An exposed strand lined with aromatic rings poses a double problem for a binder: its backbone offers hydrogen bonds that demand precise geometry, while its side chains present an uneven, largely nonpolar surface. The target, a response regulator from Klebsiella pneumoniae, has such a site, flanked by helices and loops.

Target sequence: MPDLNDGDLTEERNISVVLINRYPLESIAIKTLLENKGVSVTGEAINGMDALRIVDQLKPNTIIVDVDLPDIDGIGLVETLRKRLYKGSIIVTSNKYEYFYSRCTASAGGNGFVSKKGSINIILSAVQAAHNGYSYFPFSQHRVSGEGTYARNKLQALSEQEIIVLRHLLEGASNFHRLC

Starting 72-residue minibinder: MSRFRLPADRAAAKEYAQRLIGDPADDLELVSEDDDDGTPRFALRSPDGTIYHVRVTAAGPENPAILIRRER

Modelled complex:
């Protein structure tokens, strides 16, 4: 086996992406960004069931999946893809719960998490990092320490995490002890 | 010049990397550190001997990121 030569500096032209996002305007924005930088978006899906079919059909080397899907959550989709032996890179996006979803993404076998609150260019950075074998996660010292900057923010963060846990319980999630 | 918490930043990065790599209760062994002129880097060894390379970098002007690569 050759050294694979995946370190070719032109690998951006060889990155194939399937976008899994329920919001068409977000998909258009992400696709436009990626294709302007030579990354090919070969397919799109708006829900988890179609995503499974399209990924199996197209076999992309990279998947970008939003947590907020109409039929399953995006973390559950990452777990399902890994159980189906998908070996490509998986980047998860969300506009909420950066610490929690980063941890859930890593535990599910994903290769990165990107907050939608930041610049859209961060998605490109995460895709490129994952293609080169790096896991990519947002980092903030005061958020990692679990310390909220304001008392209200701390209460809101706990409530959001409690809502995620409750949603998993109500949906019958089997991994509750992992708190994903 | 604005980073008066450099030791705490590194300790926070190690703790967060450990939570991302595996069980939060595990204390991964720090086996190397490096400061490559503005980007702290370090390596952690898991109990099974796997080496993880960790670095903290700015992904863009707004959002620093932690990058983790499994050796090999």
């Amino acid at each position: 086996m050759p050294d694979l030569n995946d370190g070719d500096l032109t690998e951006e032209r060889n990155i194939s992406v399937v976008l899994i996002n329920r919001y068409p305007l977000e998909s258009i924005a992400i696709k436009t960004l990626l294709e302007n930088k030579g990354v090919s978006v070969t397919g799109e899906a708006i829900n988890g069931m179609d995503a499974l079919r399209i990924v199996d059909q197209l076999k992309p080397n990279t998947i970008i999946v939003d947590v907020d899907l109409p039929d399953i959550d995006g973390i559950g989709l990452v777990e399902t893809l890994r159980k189906r032996l998908y070996k490509g890179s998986i980047i998860v996006t969300s506009n909420k719960y950066e610490y929690f979803y980063s941890r859930c993404t890593a535990s599910a076998g994903g290769n990165g998490f990107v907050s939608k609150k930041g610049s859209i260019n961060i998605i490109l950075s995460a895709v490129q990092a994952a293609h080169n074998g790096y896991s990519y996660f947002p980092f903030s010292q005061h958020r990692v320490s679990g310390e909220g900057t304001y008392a209200r923010n701390k209460l809101q963060a706990l409530s959001e995490q409690e809502i995620i846990v409750l949603r998993h319980l109500l949906e019958g999630a089997s991994n509750f002890h992992r708190l994903c | 010049m604005s980073r008066f918490r450099l030791p705490a930043d590194r300790a926070a990065a190690k703790e967060y990397a450990q939570r991302l790599i595996g069980d939060p209760a595990d204390d991964l062994e720090l086996v190397s550190e490096d400061d490559d002129d503005g980007t702290p880097r370090f390596a952690l060894r898991s109990p099974d001997g796997t080496i993880y390379h960790v670095r903290v970098t700015a992904a863009g002007p707004e959002n620093p990121a932690i990058l983790i690569r499994r050796e090999r």

The binder's fourth strand pairs with the target from Ser135 to Phe139, and its first helix lies over target Phe137 and Phe139. All structures and outcomes here are computed from predictions of the interface rather than measured. Each design modifies the parent sequence, meaning the best one so far.

## Design 1: positions 16, 56 and 68

Following swaps of tyrosine 16 to phenylalanine, valine 56 to isoleucine and isoleucine 68 to leucine, predicted binding is greatly reduced. In the parent, binder Tyr16 and Val56 rest against target Phe139, and Ile68 pairs its backbone with target Ser135. Although each swap is conservative, the variant cannot be placed reliably on the target, and no single swap can be blamed.

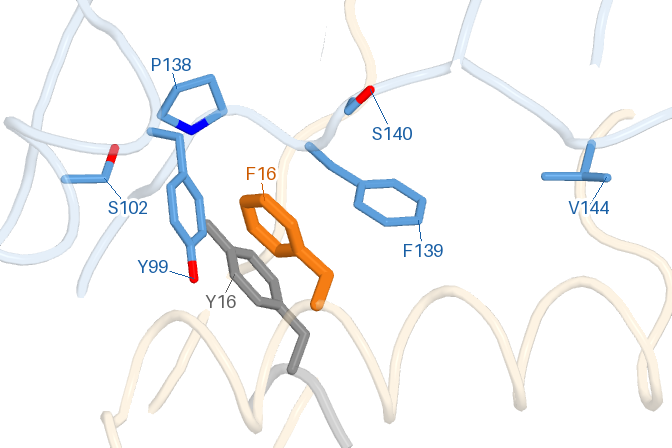
Tyrosine 16 to phenylalanine near target Tyr99, Ser102 and Phe139, with the old side chain gray, the new one orange and target residues blue. These views use one predicted model apiece and draw its polar contacts as dashes; some don't hold up in repeat predictions, and the text doesn't count them.

## Design 2: position 67

The prediction for leucine 67 to proline is a large loss of binding. Binder Leu67 lies against target Tyr134 and Tyr136, whereas the variant yields no dependable complex. Proline lacks an amide hydrogen and restricts the backbone, so it probably distorts the pairing strand.

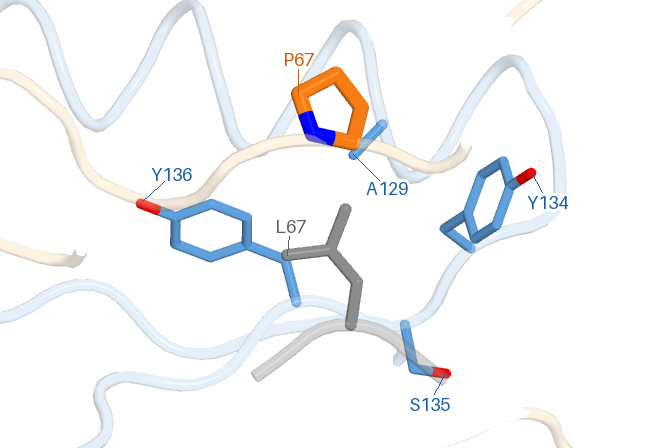
Leucine 67 to proline, overlaid on the parent's pose, beside target Tyr134 and Tyr136.

## Design 3: position 9

This design changes aspartate 9 to serine. Predicted affinity improves. Binder Asp9, in the first helix, only grazes target Phe139, while Ser9 hydrogen-bonds to target Gln141 through both backbone and side chain. A small, neutral hydroxyl may approach this loop more easily than a carboxylate, which is costly to strip of water. Ser9 joins the parent sequence.

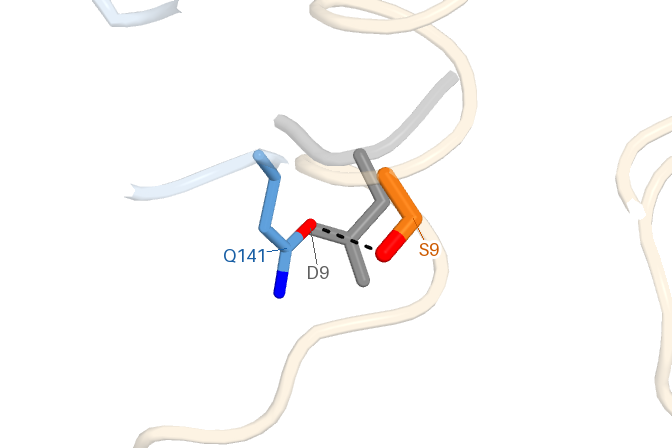
Aspartate 9 to serine beside target Gln141.

## Design 4: position 68

Swapping isoleucine 68 to valine is expected to impair binding severely. Binder Ile68 shares a backbone hydrogen bond with target Ser135, but with valine no convincing arrangement emerges. Valine could make the same bond, so the contacts do not explain the loss.

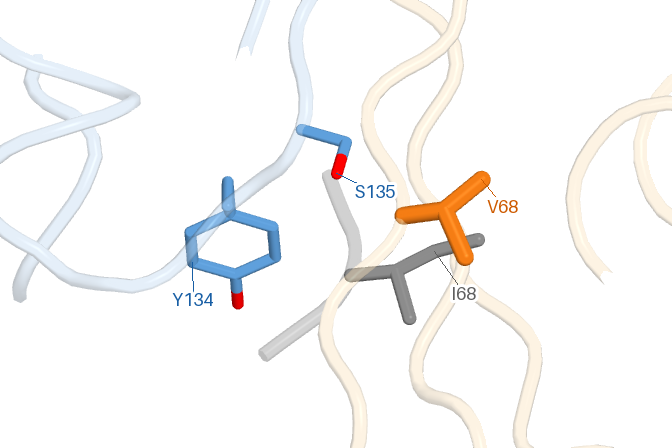
Isoleucine 68 to valine beside target Tyr134 and Ser135.

## Design 5: position 20

After swapping leucine 20 to phenylalanine, modelled affinity falls far below that of the parent sequence. Binder Leu20 reaches from the first helix to target Arg103 and Phe137. The variant has no trustworthy placement, perhaps because a rigid ring is too bulky for that space.

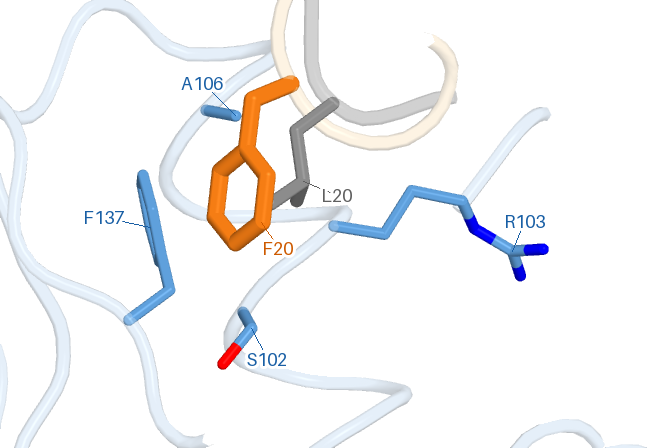
Leucine 20 to phenylalanine, overlaid on the parent's pose, near target Arg103, Ala106 and Phe137.

## Design 6: positions 18, 23 and 64

Following glutamine 18 to arginine, aspartate 23 to serine and proline 64 to alanine, predicted binding is essentially unaltered. Binder positions 18 and 23 make no lasting target contact before or after. Ala64 keeps the backbone hydrogen bond to target Phe139 and also leans on that residue, without evident benefit. These swaps are not kept.

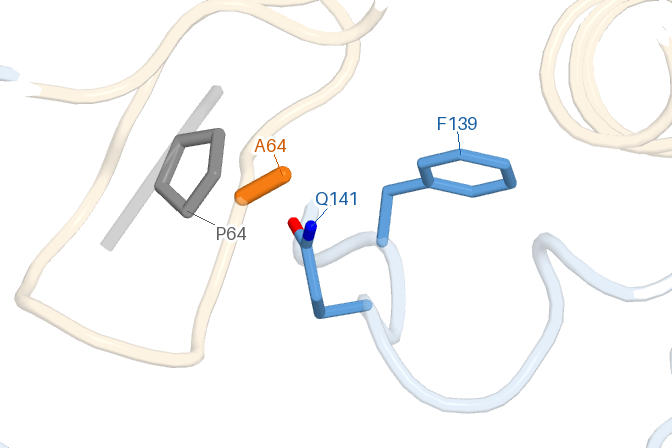
Proline 64 to alanine beside target Phe139 and Gln141.

## Design 7: positions 12, 66 and 67

The computed result for alanine 12 to threonine, isoleucine 66 to valine and leucine 67 to aspartate is a large loss. Binder Ala12 originally touches target Phe139 and Gln141, Ile66 covers target Phe137 and Phe139, and Leu67 meets target Tyr134 and Tyr136. No reliable complex remains. Placing a charge against the tyrosines is a plausible cause, though the swaps are not separated.

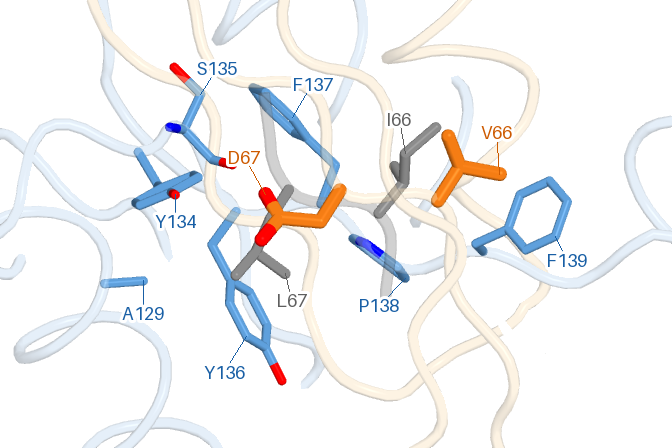
Isoleucine 66 to valine and leucine 67 to aspartate, overlaid on the parent's pose, along target Tyr134 to Phe139.

## Design 8: position 64

Here the swap is proline 64 to valine. Predicted affinity worsens sharply. Binder Val64 retains the backbone bond to target Phe139 and adds packing against Phe139 and Gln141. Binder Tyr16 also gains a hydrogen bond to the backbone of target Pro138, and binder Arg55 reaches target Tyr134. These gains leave the loss unexplained: more contacts need not mean a better interface.

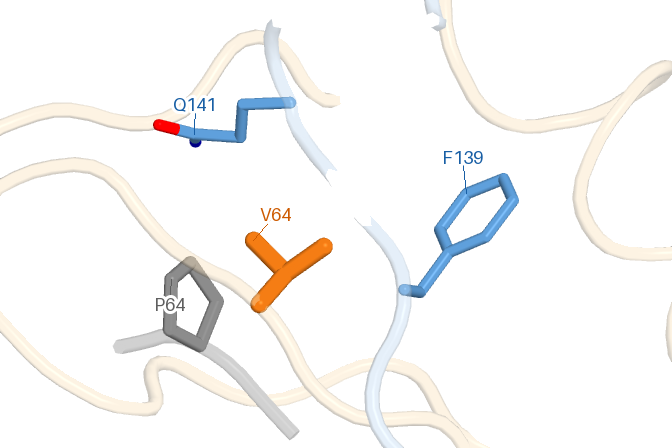
Proline 64 to valine beside target Phe139 and Gln141.

## Design 9: positions 16, 63 and 64

Together, tyrosine 16 to aspartate, asparagine 63 to leucine and proline 64 to isoleucine are expected to weaken binding greatly. In the parent, Tyr16 touches target Tyr99, Phe139 and Val144, Asn63 meets target Ile122, and Pro64 pairs with target Phe139. The variant's placement is uncertain. Both a charge among nonpolar neighbors and a branched residue at 64 could contribute.

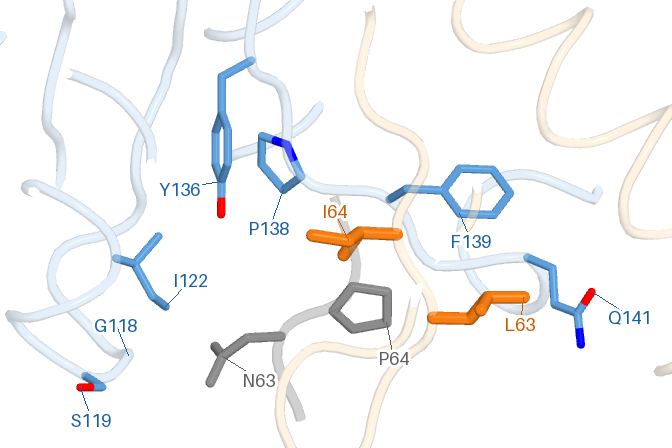
Asparagine 63 to leucine and proline 64 to isoleucine, overlaid on the parent's pose, near target Ile122 and Phe139.

## Design 10: positions 5, 15 and 63

With arginine 5 to aspartate, glutamate 15 to aspartate and asparagine 63 to histidine, modelled affinity increases over the parent sequence. Binder Arg5 has no stable target contact, but Asp5 rests on target Gln141 and hydrogen-bonds to it through its own backbone. Binder Asp15 now brushes target Arg103, while His63 gives up the contact with target Ile122.

The binder also shifts. Its Ala8 meets target Gln141, its Ser9 meets target Phe139 as Ala13 and Tyr16 leave that ring, and its Tyr16 hydrogen-bonds to target Ser102. The gain may come from this reseating, and no swap earns sole credit. All three join the parent sequence.

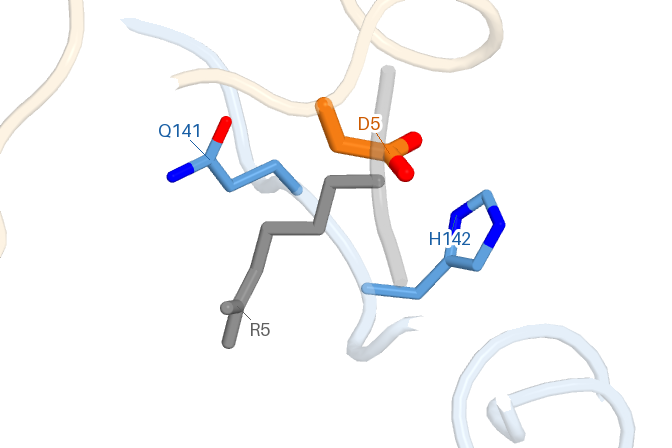
Arginine 5 to aspartate near target Gln141 and His142, with the old binder overlaid on the new pose.

## Design 11: position 68

Following isoleucine 68 to histidine, predicted binding is much reduced. In the new parent, Ile68 sits against target Ser135 and Phe137 as well as making its backbone bond. Histidine gives no credible complex, suggesting that a flat, polar ring fits poorly here.

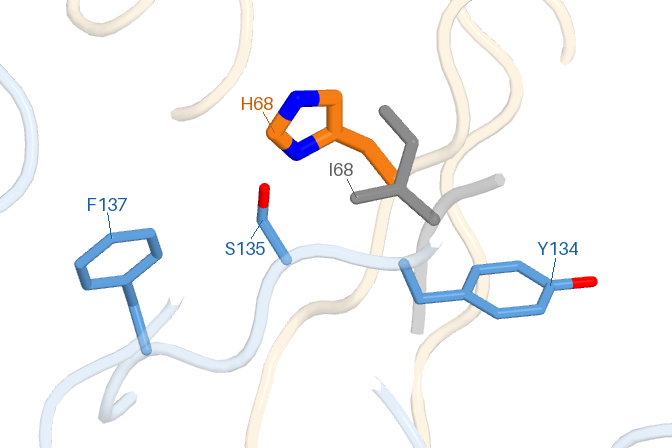
Isoleucine 68 to histidine near target Tyr134, Ser135 and Phe137.

## Design 12: valine 68 in the new parent

The prediction for isoleucine 68 to valine is a loss of binding, milder than in design 4. Binder Val68 keeps the backbone bond but no longer presses against target Ser135 and Phe137, plausibly because it is one carbon shorter. Elsewhere, binder Asp5 and Ala8 lose their packing with target Gln141, binder Phe4 replaces Ser9 against target Phe139, and binder Leu20 reaches target Ser135.

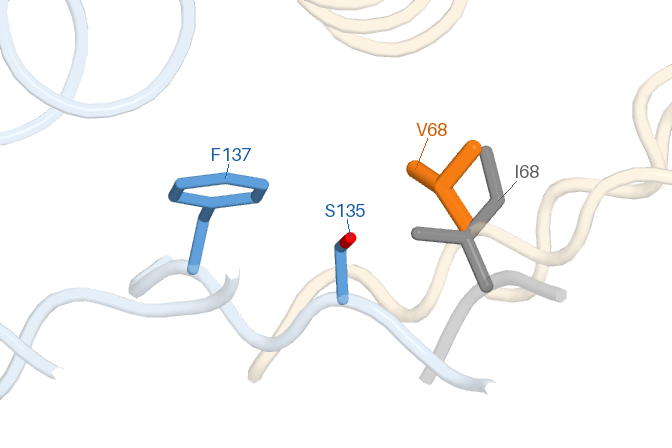
Isoleucine 68 to valine beside target Ser135 and Phe137.

## Design 13: positions 63, 64 and 68

This design combines histidine 63 to leucine, proline 64 to isoleucine and isoleucine 68 to arginine. Predicted affinity worsens greatly. The binder sits differently: its Leu63 skims target Pro138, and its Ile64 contacts target Ile122 instead of pairing with Phe139. Binder Arg68 still bonds to target Ser135 but leaves Phe137. Disturbing both ends of the paired strand probably accounts for the loss.

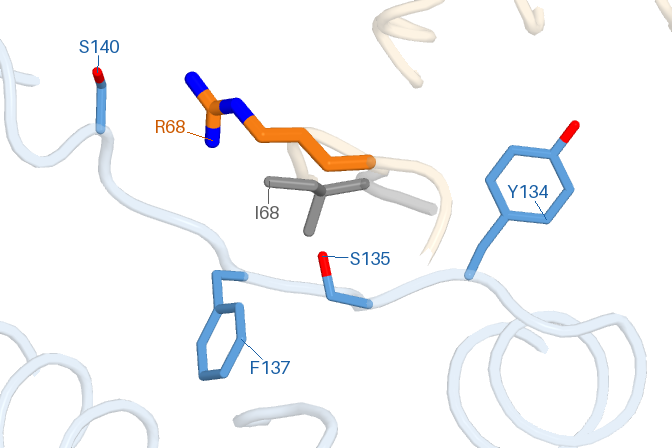
Isoleucine 68 to arginine near target Tyr134, Ser135 and Phe137.

## Design 14: positions 5, 16 and 20

Swapping aspartate 5 to arginine, tyrosine 16 to glutamate and leucine 20 to serine is expected to impair binding heavily. Binder Asp5 holds target Gln141, while Tyr16 and Leu20 both cover target Ala106 and Phe137. The variant finds no well-defined position, possibly because the polar replacements strip the helix of much of its hydrophobic face.

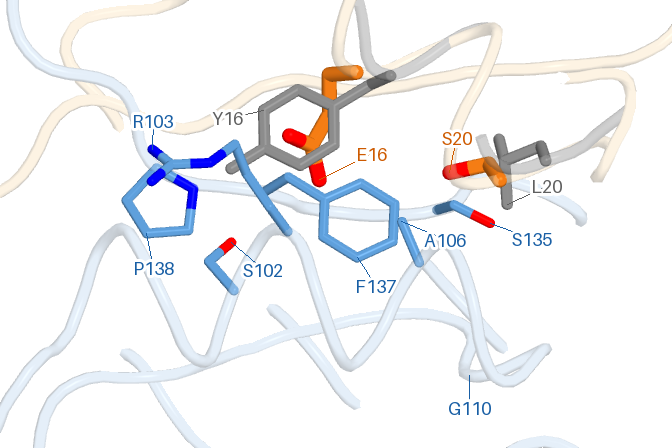
Tyrosine 16 to glutamate and leucine 20 to serine, overlaid on the parent's pose, near target Ser102, Ala106 and Phe137.

## Design 15: positions 15, 67 and 69

After aspartate 15 to glutamine, leucine 67 to phenylalanine and arginine 69 to tyrosine, modelled affinity drops steeply relative to the parent sequence. Binder Gln15 settles against target Arg103, Phe67 trades target Tyr134 for Ala129, and Tyr69 adds target Met1, Pro2 and Gly133. Meanwhile, binder Asp5, Ala8 and Ser9 lose their packing against the target loop, which may outweigh the new contacts.

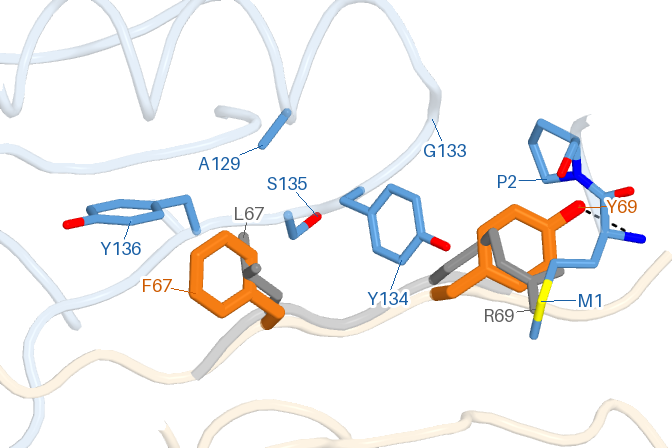
Leucine 67 to phenylalanine and arginine 69 to tyrosine near target Met1, Ala129, Tyr134 and Tyr136.

## Design 16: positions 5, 57 and 67

Following aspartate 5 to alanine, threonine 57 to serine and leucine 67 to methionine, predicted binding is strongly reduced. Binder Ala5 loses target Gln141, Ser57 loses a faint touch on target Tyr136, and Met67 keeps both target tyrosines while adding Ala129. The binder shifts, breaking the loop contacts of its Ala8 and Ser9 and the bond from its Tyr16 to target Ser102. Undoing these features of design 10 may explain the loss.

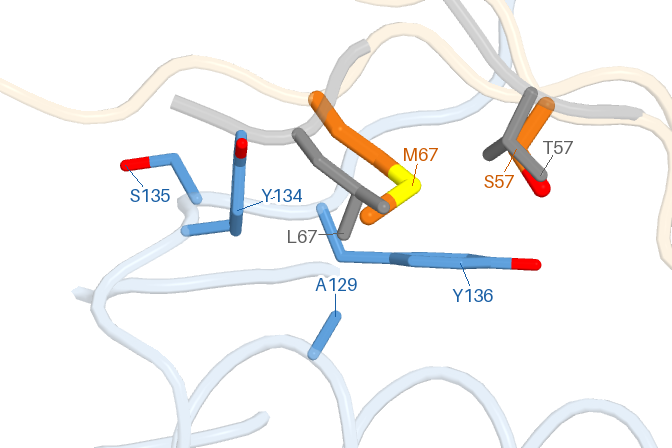
Leucine 67 to methionine and threonine 57 to serine near target Ala129, Tyr134 and Tyr136.

## What the predictions favor

The best sequence is design 10, predicted to bind far better than the start, with a confidently modelled interface. It carries arginine 5 to aspartate, aspartate 9 to serine, glutamate 15 to aspartate and asparagine 63 to histidine.

Final sequence: MSRFDLPASRAAAKDYAQRLIGDPADDLELVSEDDDDGTPRFALRSPDGTIYHVRVTAAGPEHPAILIRRER

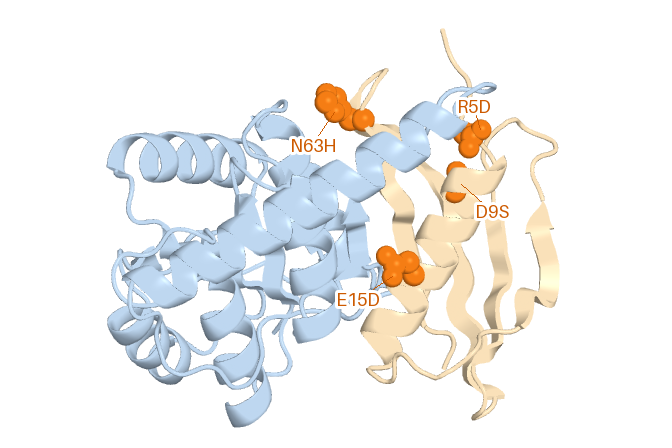
The final complex, with the target pale blue, the binder pale orange and side chains that differ from the start as orange spheres.

The predictions favor a binder strand whose positions 64, 66 and 68 pair with the backbone of target Phe139, Phe137 and Ser135, while aliphatic Ile66, Leu67 and Ile68 cover the target's rings. On the binder helix, they favor Leu20 and Tyr16 over target Ala106 and Phe137, with the tyrosine also bonding to target Ser102, although position 16 is never changed alone. Near target Phe139 and Gln141, they favor small, neutral serine at binder position 9 and the loop contacts made by Asp5 and Ala8.

The clearest things to avoid in the binder are proline at 67, valine at 64, phenylalanine at 20, and valine or histidine at 68. Charged residues at 16, 67 and 68 also fare badly, though only tested alongside other swaps. Overall, the predictions favor preserving the close fit of strand and helix over adding bulk.